Student: The target is a lipocalin-like domain-containing protein from Flavobacteriaceae: MNKKILFFLFGIVLLGCAKNNPEEQLEHLTGYWEIDRVEITEDSVINYKVNATVDYIEFDGEEGFRKKVKPQFDGSYKTSEDIEEISAQIENDSLRLHYKTPFDEWTETVISAEEDKFSVLNRDGKIYHYTKFTSLLDENEEEK

The starting nanobody, numbered sequentially along its chain, is: EVQLVESGGGLVQAGGSLRLSCVASGITISINIMAWYRQPPGNERDWVATIINGIPVYADSVKGRFTVSRDNAKNTLYLQMNSLEPEDTATYYCWDHDNKIWGQGTLVTVSS

Predicted starting complex, target first:
């Protein structure tokens, strides 16, 4: 009885899905990401071609974290102990990422997120565009 | 003719309030990423606020004093400015990120 009502309500939510909805966006965020460009205005865009560090993001449900890693040529990653905790929230059809460290809290709003790219509006008013990072070793293993 | 037209600027005393409007024509802004910028006299254009799907994000200098909102039926973006300070004196511009279009600007002067 109660499961039928819950299933019906869940189905109604799915019918409200737009292109790249917030729930789908969240499913794409786990992974290794490198900054592609930072968009300030139409005339002010910072492009990145090679990055020394990569962002690793991991979510388990609505809770996750982000940390900086440095890819190594042997396929491993060098990391620090600096971790930003993330809580994901969906508000008004937007996915919001609340970051927390011992000394700071801030929120980013996801503009889009797909398998190989995502973008966010940061608290500084800039739009940060990320692309999926894949090492050469990982690319070879994906063929398998 | 696609354009954004700001209005509601003028002279206001410090501590006062002002409401700016940005009316869009030739485009629909209801789902667009919209923003307000301002350019103080003799300075570069500064970010003020952005709205995404009804969620506002503000620059630190205006948090708690300014409110951005959107009326989709009127195709209009608003900036409610409260507790105005002389440092808020600037030309205020509306920006449509999706269409890459600026408005013409509206001057706000805050006097003591």
């Amino acid at each position: 009885m109660n499961k039928k009502i819950l299933f019906f309500l869940f189905g109604i939510v799915l019918l409200g899905c737009a292109k790249n909805n917030p729930e789908e966006q969240l499913e794409h965020l786990t992974g290794y990401w490198e900054i592609d460009r930072v968009e300030i205005t139409e005339d002010s865009v910072i492009n990145y071609k090679v990055n020394a560090t990569v962002d690793y993001i991991e979510f388990d449900g609505e809770e996750g974290f982000r940390k900086k890693v440095k890819p190594q040529f042997d396929g491993s990653y060098k990391t620090s102990e600096d971790i930003e905790e993330i809580s994901a929230q969906i508000e008004n059809d937007s996915l919001r990422l609340h970051y927390k460290t011992p000394f700071d809290e801030w929120t980013e709003t996801v503009i889009s997120a797909e398998e190989d790219k995502f973008s966010v509006l940061n608290r500084d008013g800039k739009i940060y565009h990320y692309t999926k990072f894949t090492s050469l070793l990982d690319e070879n293993e994906e063929e398998k | 003719e696609v354009q954004l037209v700001e209005s509601g600027g003028g002279l206001v005393q410090a501590g006062g309030s002002l409401r700016l409007s940005c009316v869009a024509s030739g485009i629909t802004i209801s789902i667009n990423i919209m923003a307000w910028y301002r350019q103080p006299p003799g300075n570069e254009r500064d970010w003020v606020a952005t709205i995404i799907n009804g969620i506002p994000v503000y620059a630190d200098s205006v948090k708690g004093r300014f409110t951005v909102s959107r009326d989709n039926a009127k195709n209009t973006l608003y900036l409610q400015m409260n507790s105005l300070e002389p440092e808020d004196t600037a030309t205020y511009y509306c920006w449509d990120h999706d269409n890459k279009i600026w408005g013409q600007g509206t001057l706000v002067t805050v006097s003591s």

Tutor: All structures and binding effects here are computed estimates, and none has been tested experimentally.

Student: What does W95→L do in the binder's CDR3?

Tutor: W95 rests against the target's E42. With leucine, the modelled interaction gets weaker. L95 only grazes target T41, and amid other shifts the binder's Y37 loses its hydrogen bond to the backbone of target I40. Leucine probably cannot cover the same surface as the broad indole ring.

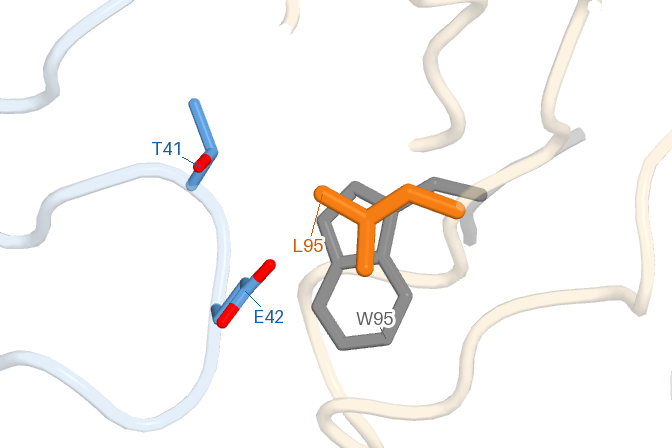
W95→L near target T41 and E42, with the old side chain gray, the new one orange and target residues blue. Dashes in these pictures mark polar contacts in a single prediction; the description keeps to bonds found in a majority of the models.

Student: And I52→K in CDR2?

Tutor: I52 lies against the target's T109 and L121. The substitution is predicted to impair binding severely, and the binder has no reliable placement. A charge is probably costly on this largely nonpolar patch.

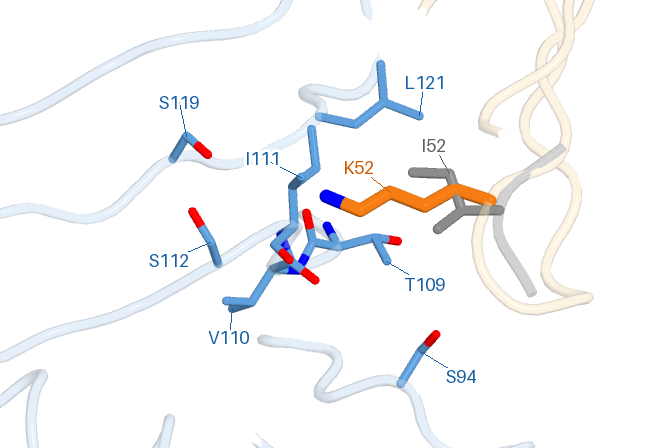
I52→K, overlaid on the earlier pose, with target T109, I111 and L121 among its neighbors.

Student: How about G54→Y, in the same loop?

Tutor: G54 just brushes target N92. The modelled interaction stays about the same, so the starting design remains the incumbent, the best so far. Tyrosine leans on N92, but the binder's N53 loses its backbone hydrogen bond to that residue, and Y37 loses its bond to target I40. Gains and losses may cancel.

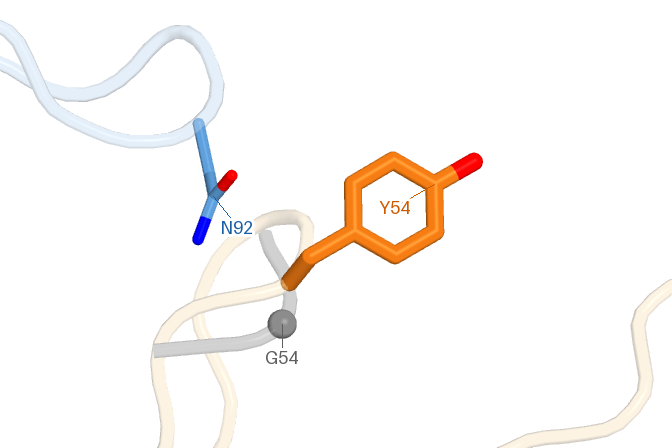
G54→Y beside target N92.

Student: What happens with K100→R in CDR3?

Tutor: K100 forms a salt bridge with the target's E39. Arginine is computed to be unfavorable, and leaves the pose uncertain. Since the positive charge is preserved, lysine's shape or reach may matter too.

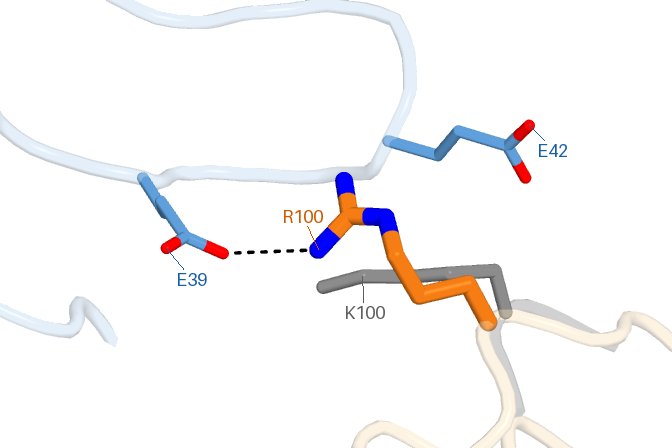
K100→R near target E39 and E42.

Student: What about N53→F in CDR2?

Tutor: N53 hydrogen-bonds to target S94 and, through its own backbone, to target N92. The modelled interaction weakens, and no dependable pose emerges. Phenylalanine's ring cannot take over the amide's hydrogen bonding, which probably suits this polar turn.

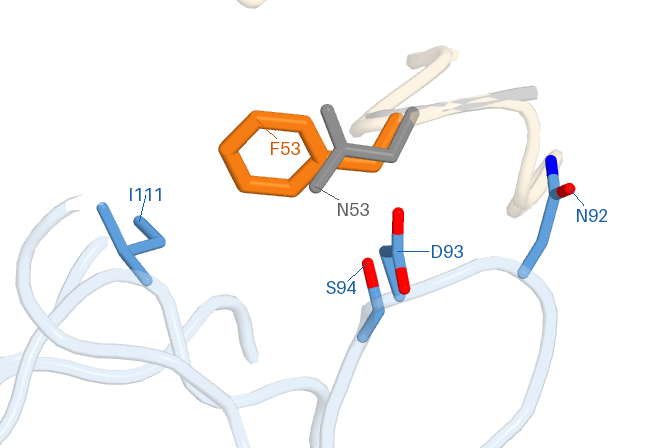
N53→F, overlaid on the earlier pose, near target N92, D93, S94 and I111.

Student: How does W95→N fare?

Tutor: This replaces the ring that lies on target E42, and it is predicted to impair binding. Asparagine hardly reaches E42. The binder's W102 picks up contact there, but K100's salt bridge and hydrogen bonds from Y37 and N53 disappear. With both smaller residues falling short, tryptophan's bulk seems to brace the interface.

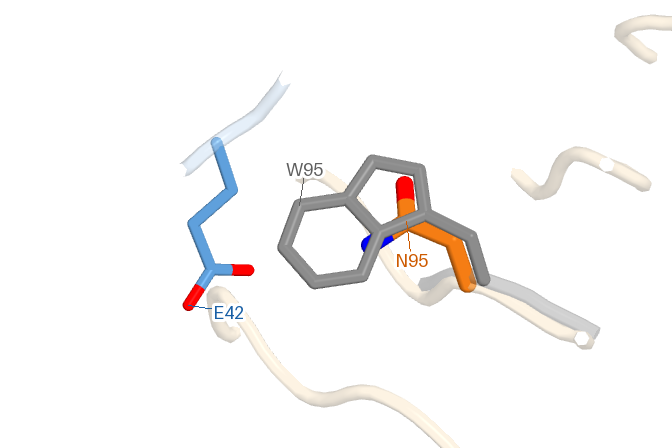
W95→N beside target E42.

Student: What follows from T50→E in CDR2?

Tutor: T50 sits against the target's L121. Glutamate is computed to be strongly unfavorable, with no trustworthy pose. A longer, charged side chain may be hard to accommodate beside that leucine.

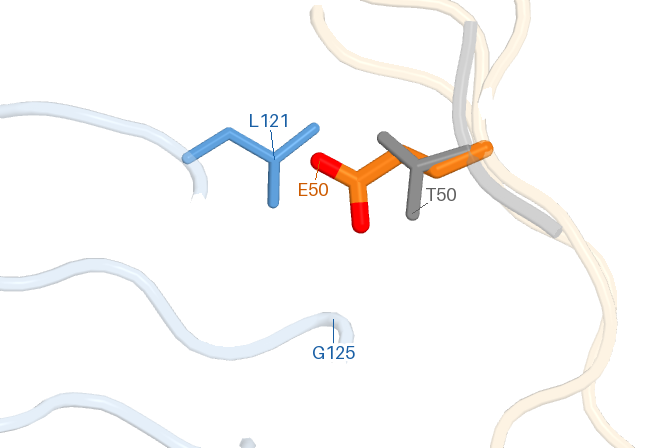
T50→E, overlaid on the earlier pose, near target L121 and G125.

Student: And T50→L?

Tutor: Here a hydrophobic residue replaces the threonine on target L121. The modelled interaction gets much weaker, and the placement is again uncertain. Charge therefore cannot be the whole story, and space may be tight.

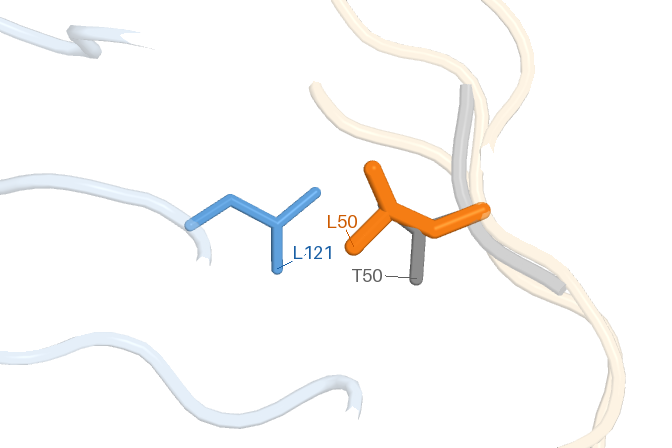
T50→L, overlaid on the earlier pose, beside target L121.

Student: What does G54→I do?

Tutor: The glycine has only glancing contact with target N92. Isoleucine is predicted to impair binding. It presses against N92, but the binder's N53 loses its hydrogen bonds to both N92 and S94. A side chain that branches close to the backbone may distort this turn.

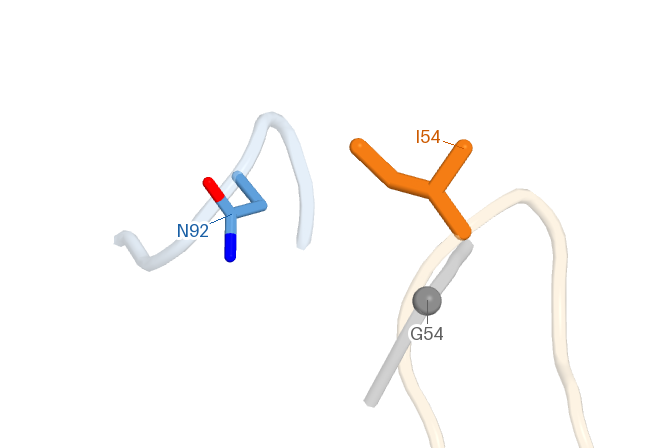
G54→I beside target N92.

Student: How about T50→V?

Tutor: Valine is nearly the size of the threonine touching target L121, with a methyl in place of the hydroxyl. It is computed to be highly unfavorable, and the pose is unresolved. Size alone cannot explain all three results. Threonine's hydroxyl may be needed along with its compactness, though no hydrogen bond to the target shows why.

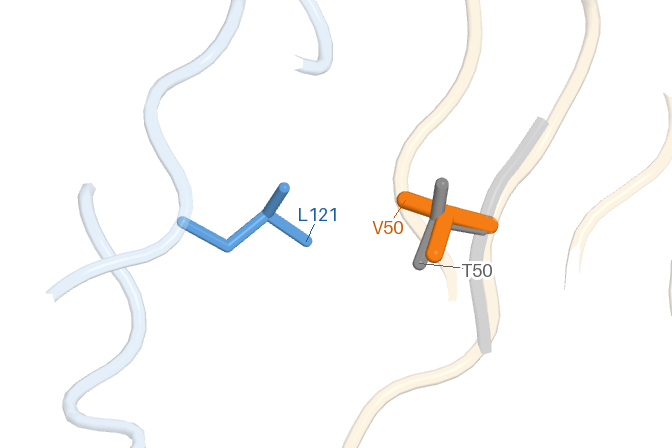
T50→V, overlaid on the earlier pose, beside target L121.

Student: What about H97→W in CDR3?

Tutor: H97 contacts the target's I127. The modelled interaction gets stronger, and this design becomes the incumbent. W97 keeps I127 and also spreads across target E39, I40 and T41. The larger ring probably covers surface that histidine leaves open.

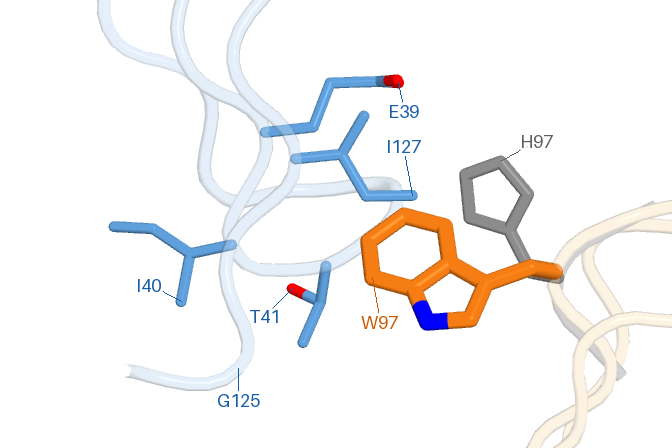
H97→W among target E39, I40, T41, G125 and I127.

Student: With W97 in place, what does T28→D do in CDR1?

Tutor: T28 has no persistent contact with the target. Aspartate is computed to be unfavorable, so it is not kept. It makes no lasting contact either, so contacts do not explain the result. Long-range repulsion from this acidic target is one possibility.

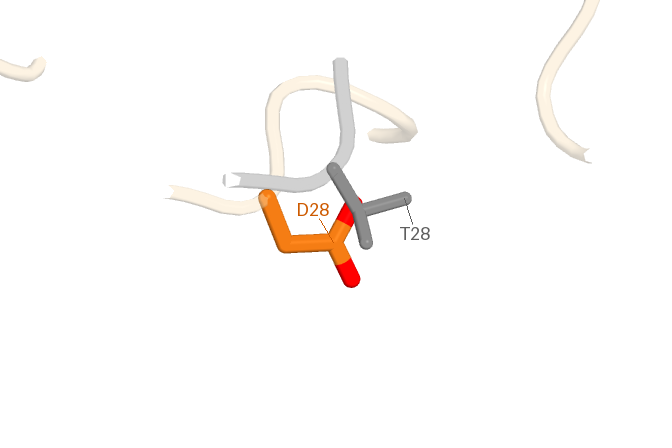
T28→D, with no target residue close enough to be drawn.

Student: And I55→H in CDR2?

Tutor: I55 nestles against the target's E91, N92 and R96. With histidine, the modelled interaction becomes weaker. H55 keeps all three contacts and adds a hydrogen bond to R96, while the binder's framework W47 loses contact with target R123. The new bond may not repay the cost of fitting a ring here.

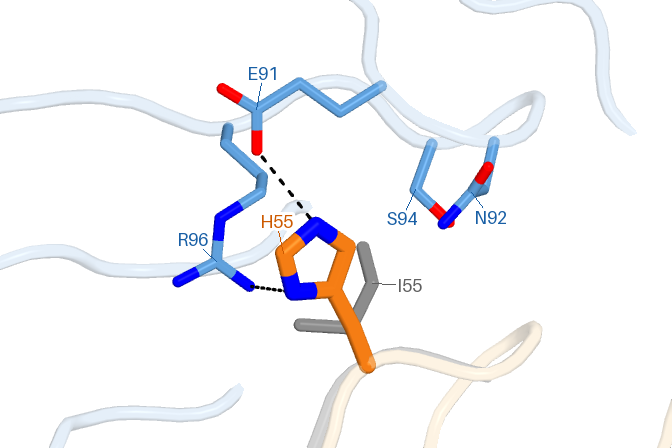
I55→H near target E91, N92, S94 and R96.

Student: What about I55→A?

Tutor: This trims the side chain that meets target E91, N92 and R96. It is predicted to improve binding, and A55 joins W97 in the incumbent. Alanine only skims those residues and S94, while the binder's I52 gains contact with target L121 relative to the previous incumbent. Less bulk may let CDR2 settle better, which would also fit the histidine result.

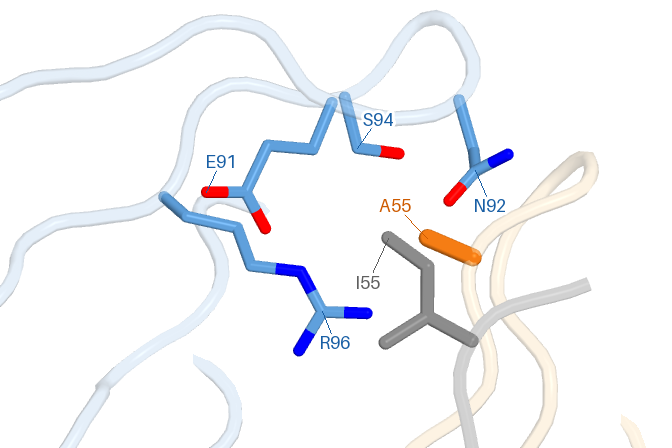
I55→A near target E91, N92, S94 and R96.

Student: What happens next door, with P56→K?

Tutor: In the incumbent, P56 accepts a hydrogen bond from target R96 through its backbone. Lysine is computed to be favorable and is carried forward with A55 and W97. K56 scarcely meets R96, but the binder's G54 gains a backbone-to-backbone hydrogen bond with target N92, and W102 gains contact with target E42. Removing proline's constraint may let the loop adjust. The positive charge might also help, though K56 forms no salt bridge.

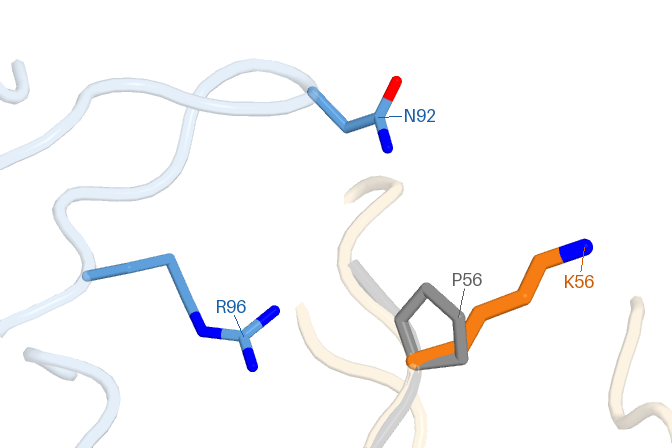
P56→K near target N92 and R96.

Student: How does I33→T fare in CDR1?

Tutor: I33 makes a hydrophobic contact with the target's I111. Threonine is predicted to impair binding. It hardly reaches I111, and the binder's W102 loses both its packing and its hydrogen bond with target E42. A smaller, more polar residue probably seats this side of the binder less well.

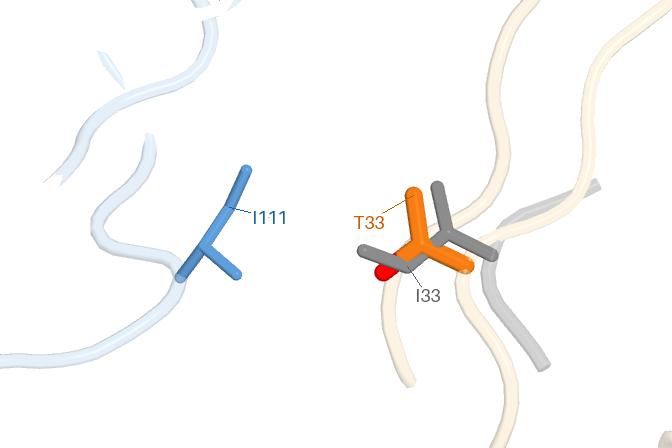
I33→T beside target I111.

Student: What does G54→Y do in the current incumbent?

Tutor: G54 now shares a backbone hydrogen bond with target N92. This time the modelled interaction gets weaker. Y54 lies against N92, but that bond is gone. The substitution was neutral earlier, probably because glycine then had no such bond to lose.

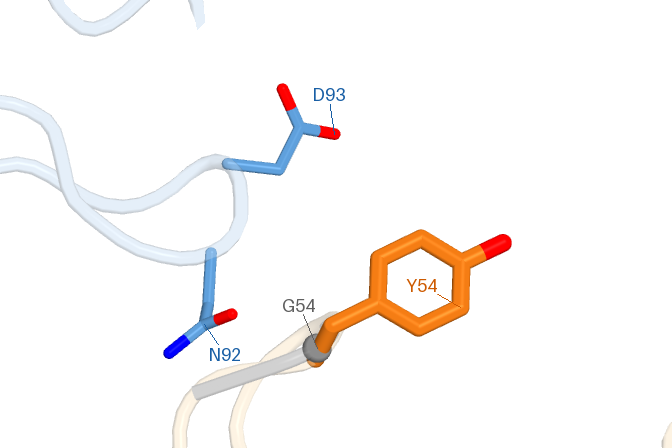
G54→Y near target N92 and D93.

Student: And N53→S?

Tutor: In the incumbent, N53 hydrogen-bonds to the backbone of target D93. Serine is computed to be unfavorable. It loses that bond and only brushes target S94, and the binder's W102 loses its hydrogen bond to target E42. Taken with phenylalanine, this suggests the position needs both polarity and asparagine's reach.

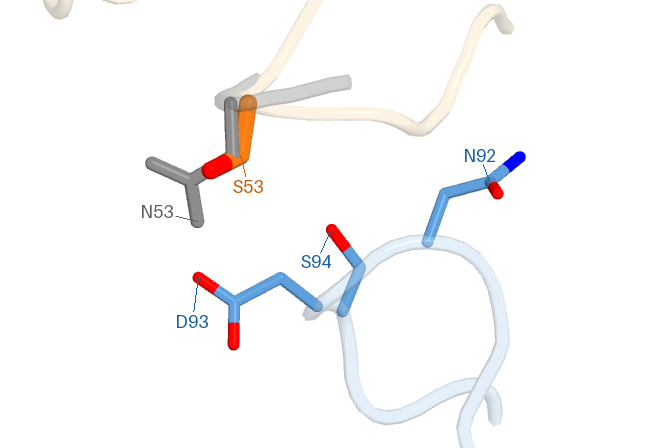
N53→S near target N92, D93 and S94.

Student: Which design comes out best overall?

Tutor: The one carrying H97→W, I55→A and P56→K. Its modelled interaction is much stronger than the starting design's, and its interface is predicted with confidence. Its sequence is: EVQLVESGGGLVQAGGSLRLSCVASGITISINIMAWYRQPPGNERDWVATIINGAKVYADSVKGRFTVSRDNAKNTLYLQMNSLEPEDTATYYCWDWDNKIWGQGTLVTVSS

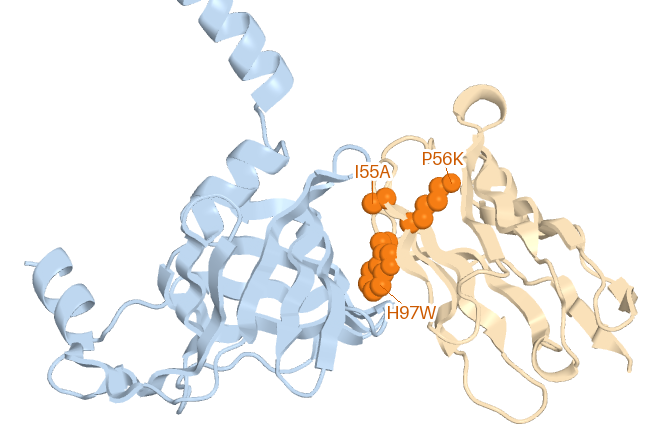
The final complex, with the target pale blue, the binder pale orange and the side chains that differ from the start shown as orange spheres.

Student: What does this target want from a binder?

Tutor: The predictions favor broad aromatic coverage of the target's E39 to E42 stretch. Binder W95, W97 and W102 supply it, with W97 also reaching target I127 and K100 pairing with target E39. Binder Y37 touches target T41 and W47 lies over target R123 to G125, although neither was varied.

On the target's T109, I111 and L121 patch, they favor nonpolar contacts from binder I33, I52 and V57, with threonine specifically at 50. Near target N92 and D93, they favor a CDR2 turn that can form hydrogen bonds: asparagine at 53, glycine at 54, a small residue at 55 and lysine over proline at 56.

The models argue against charge at binder positions 50 and 52, shrinking 33 or 95, bulk at 54 or 55, arginine at 100 and aspartate at 28. They also show that an extra contact at one position need not help when others are lost across the interface.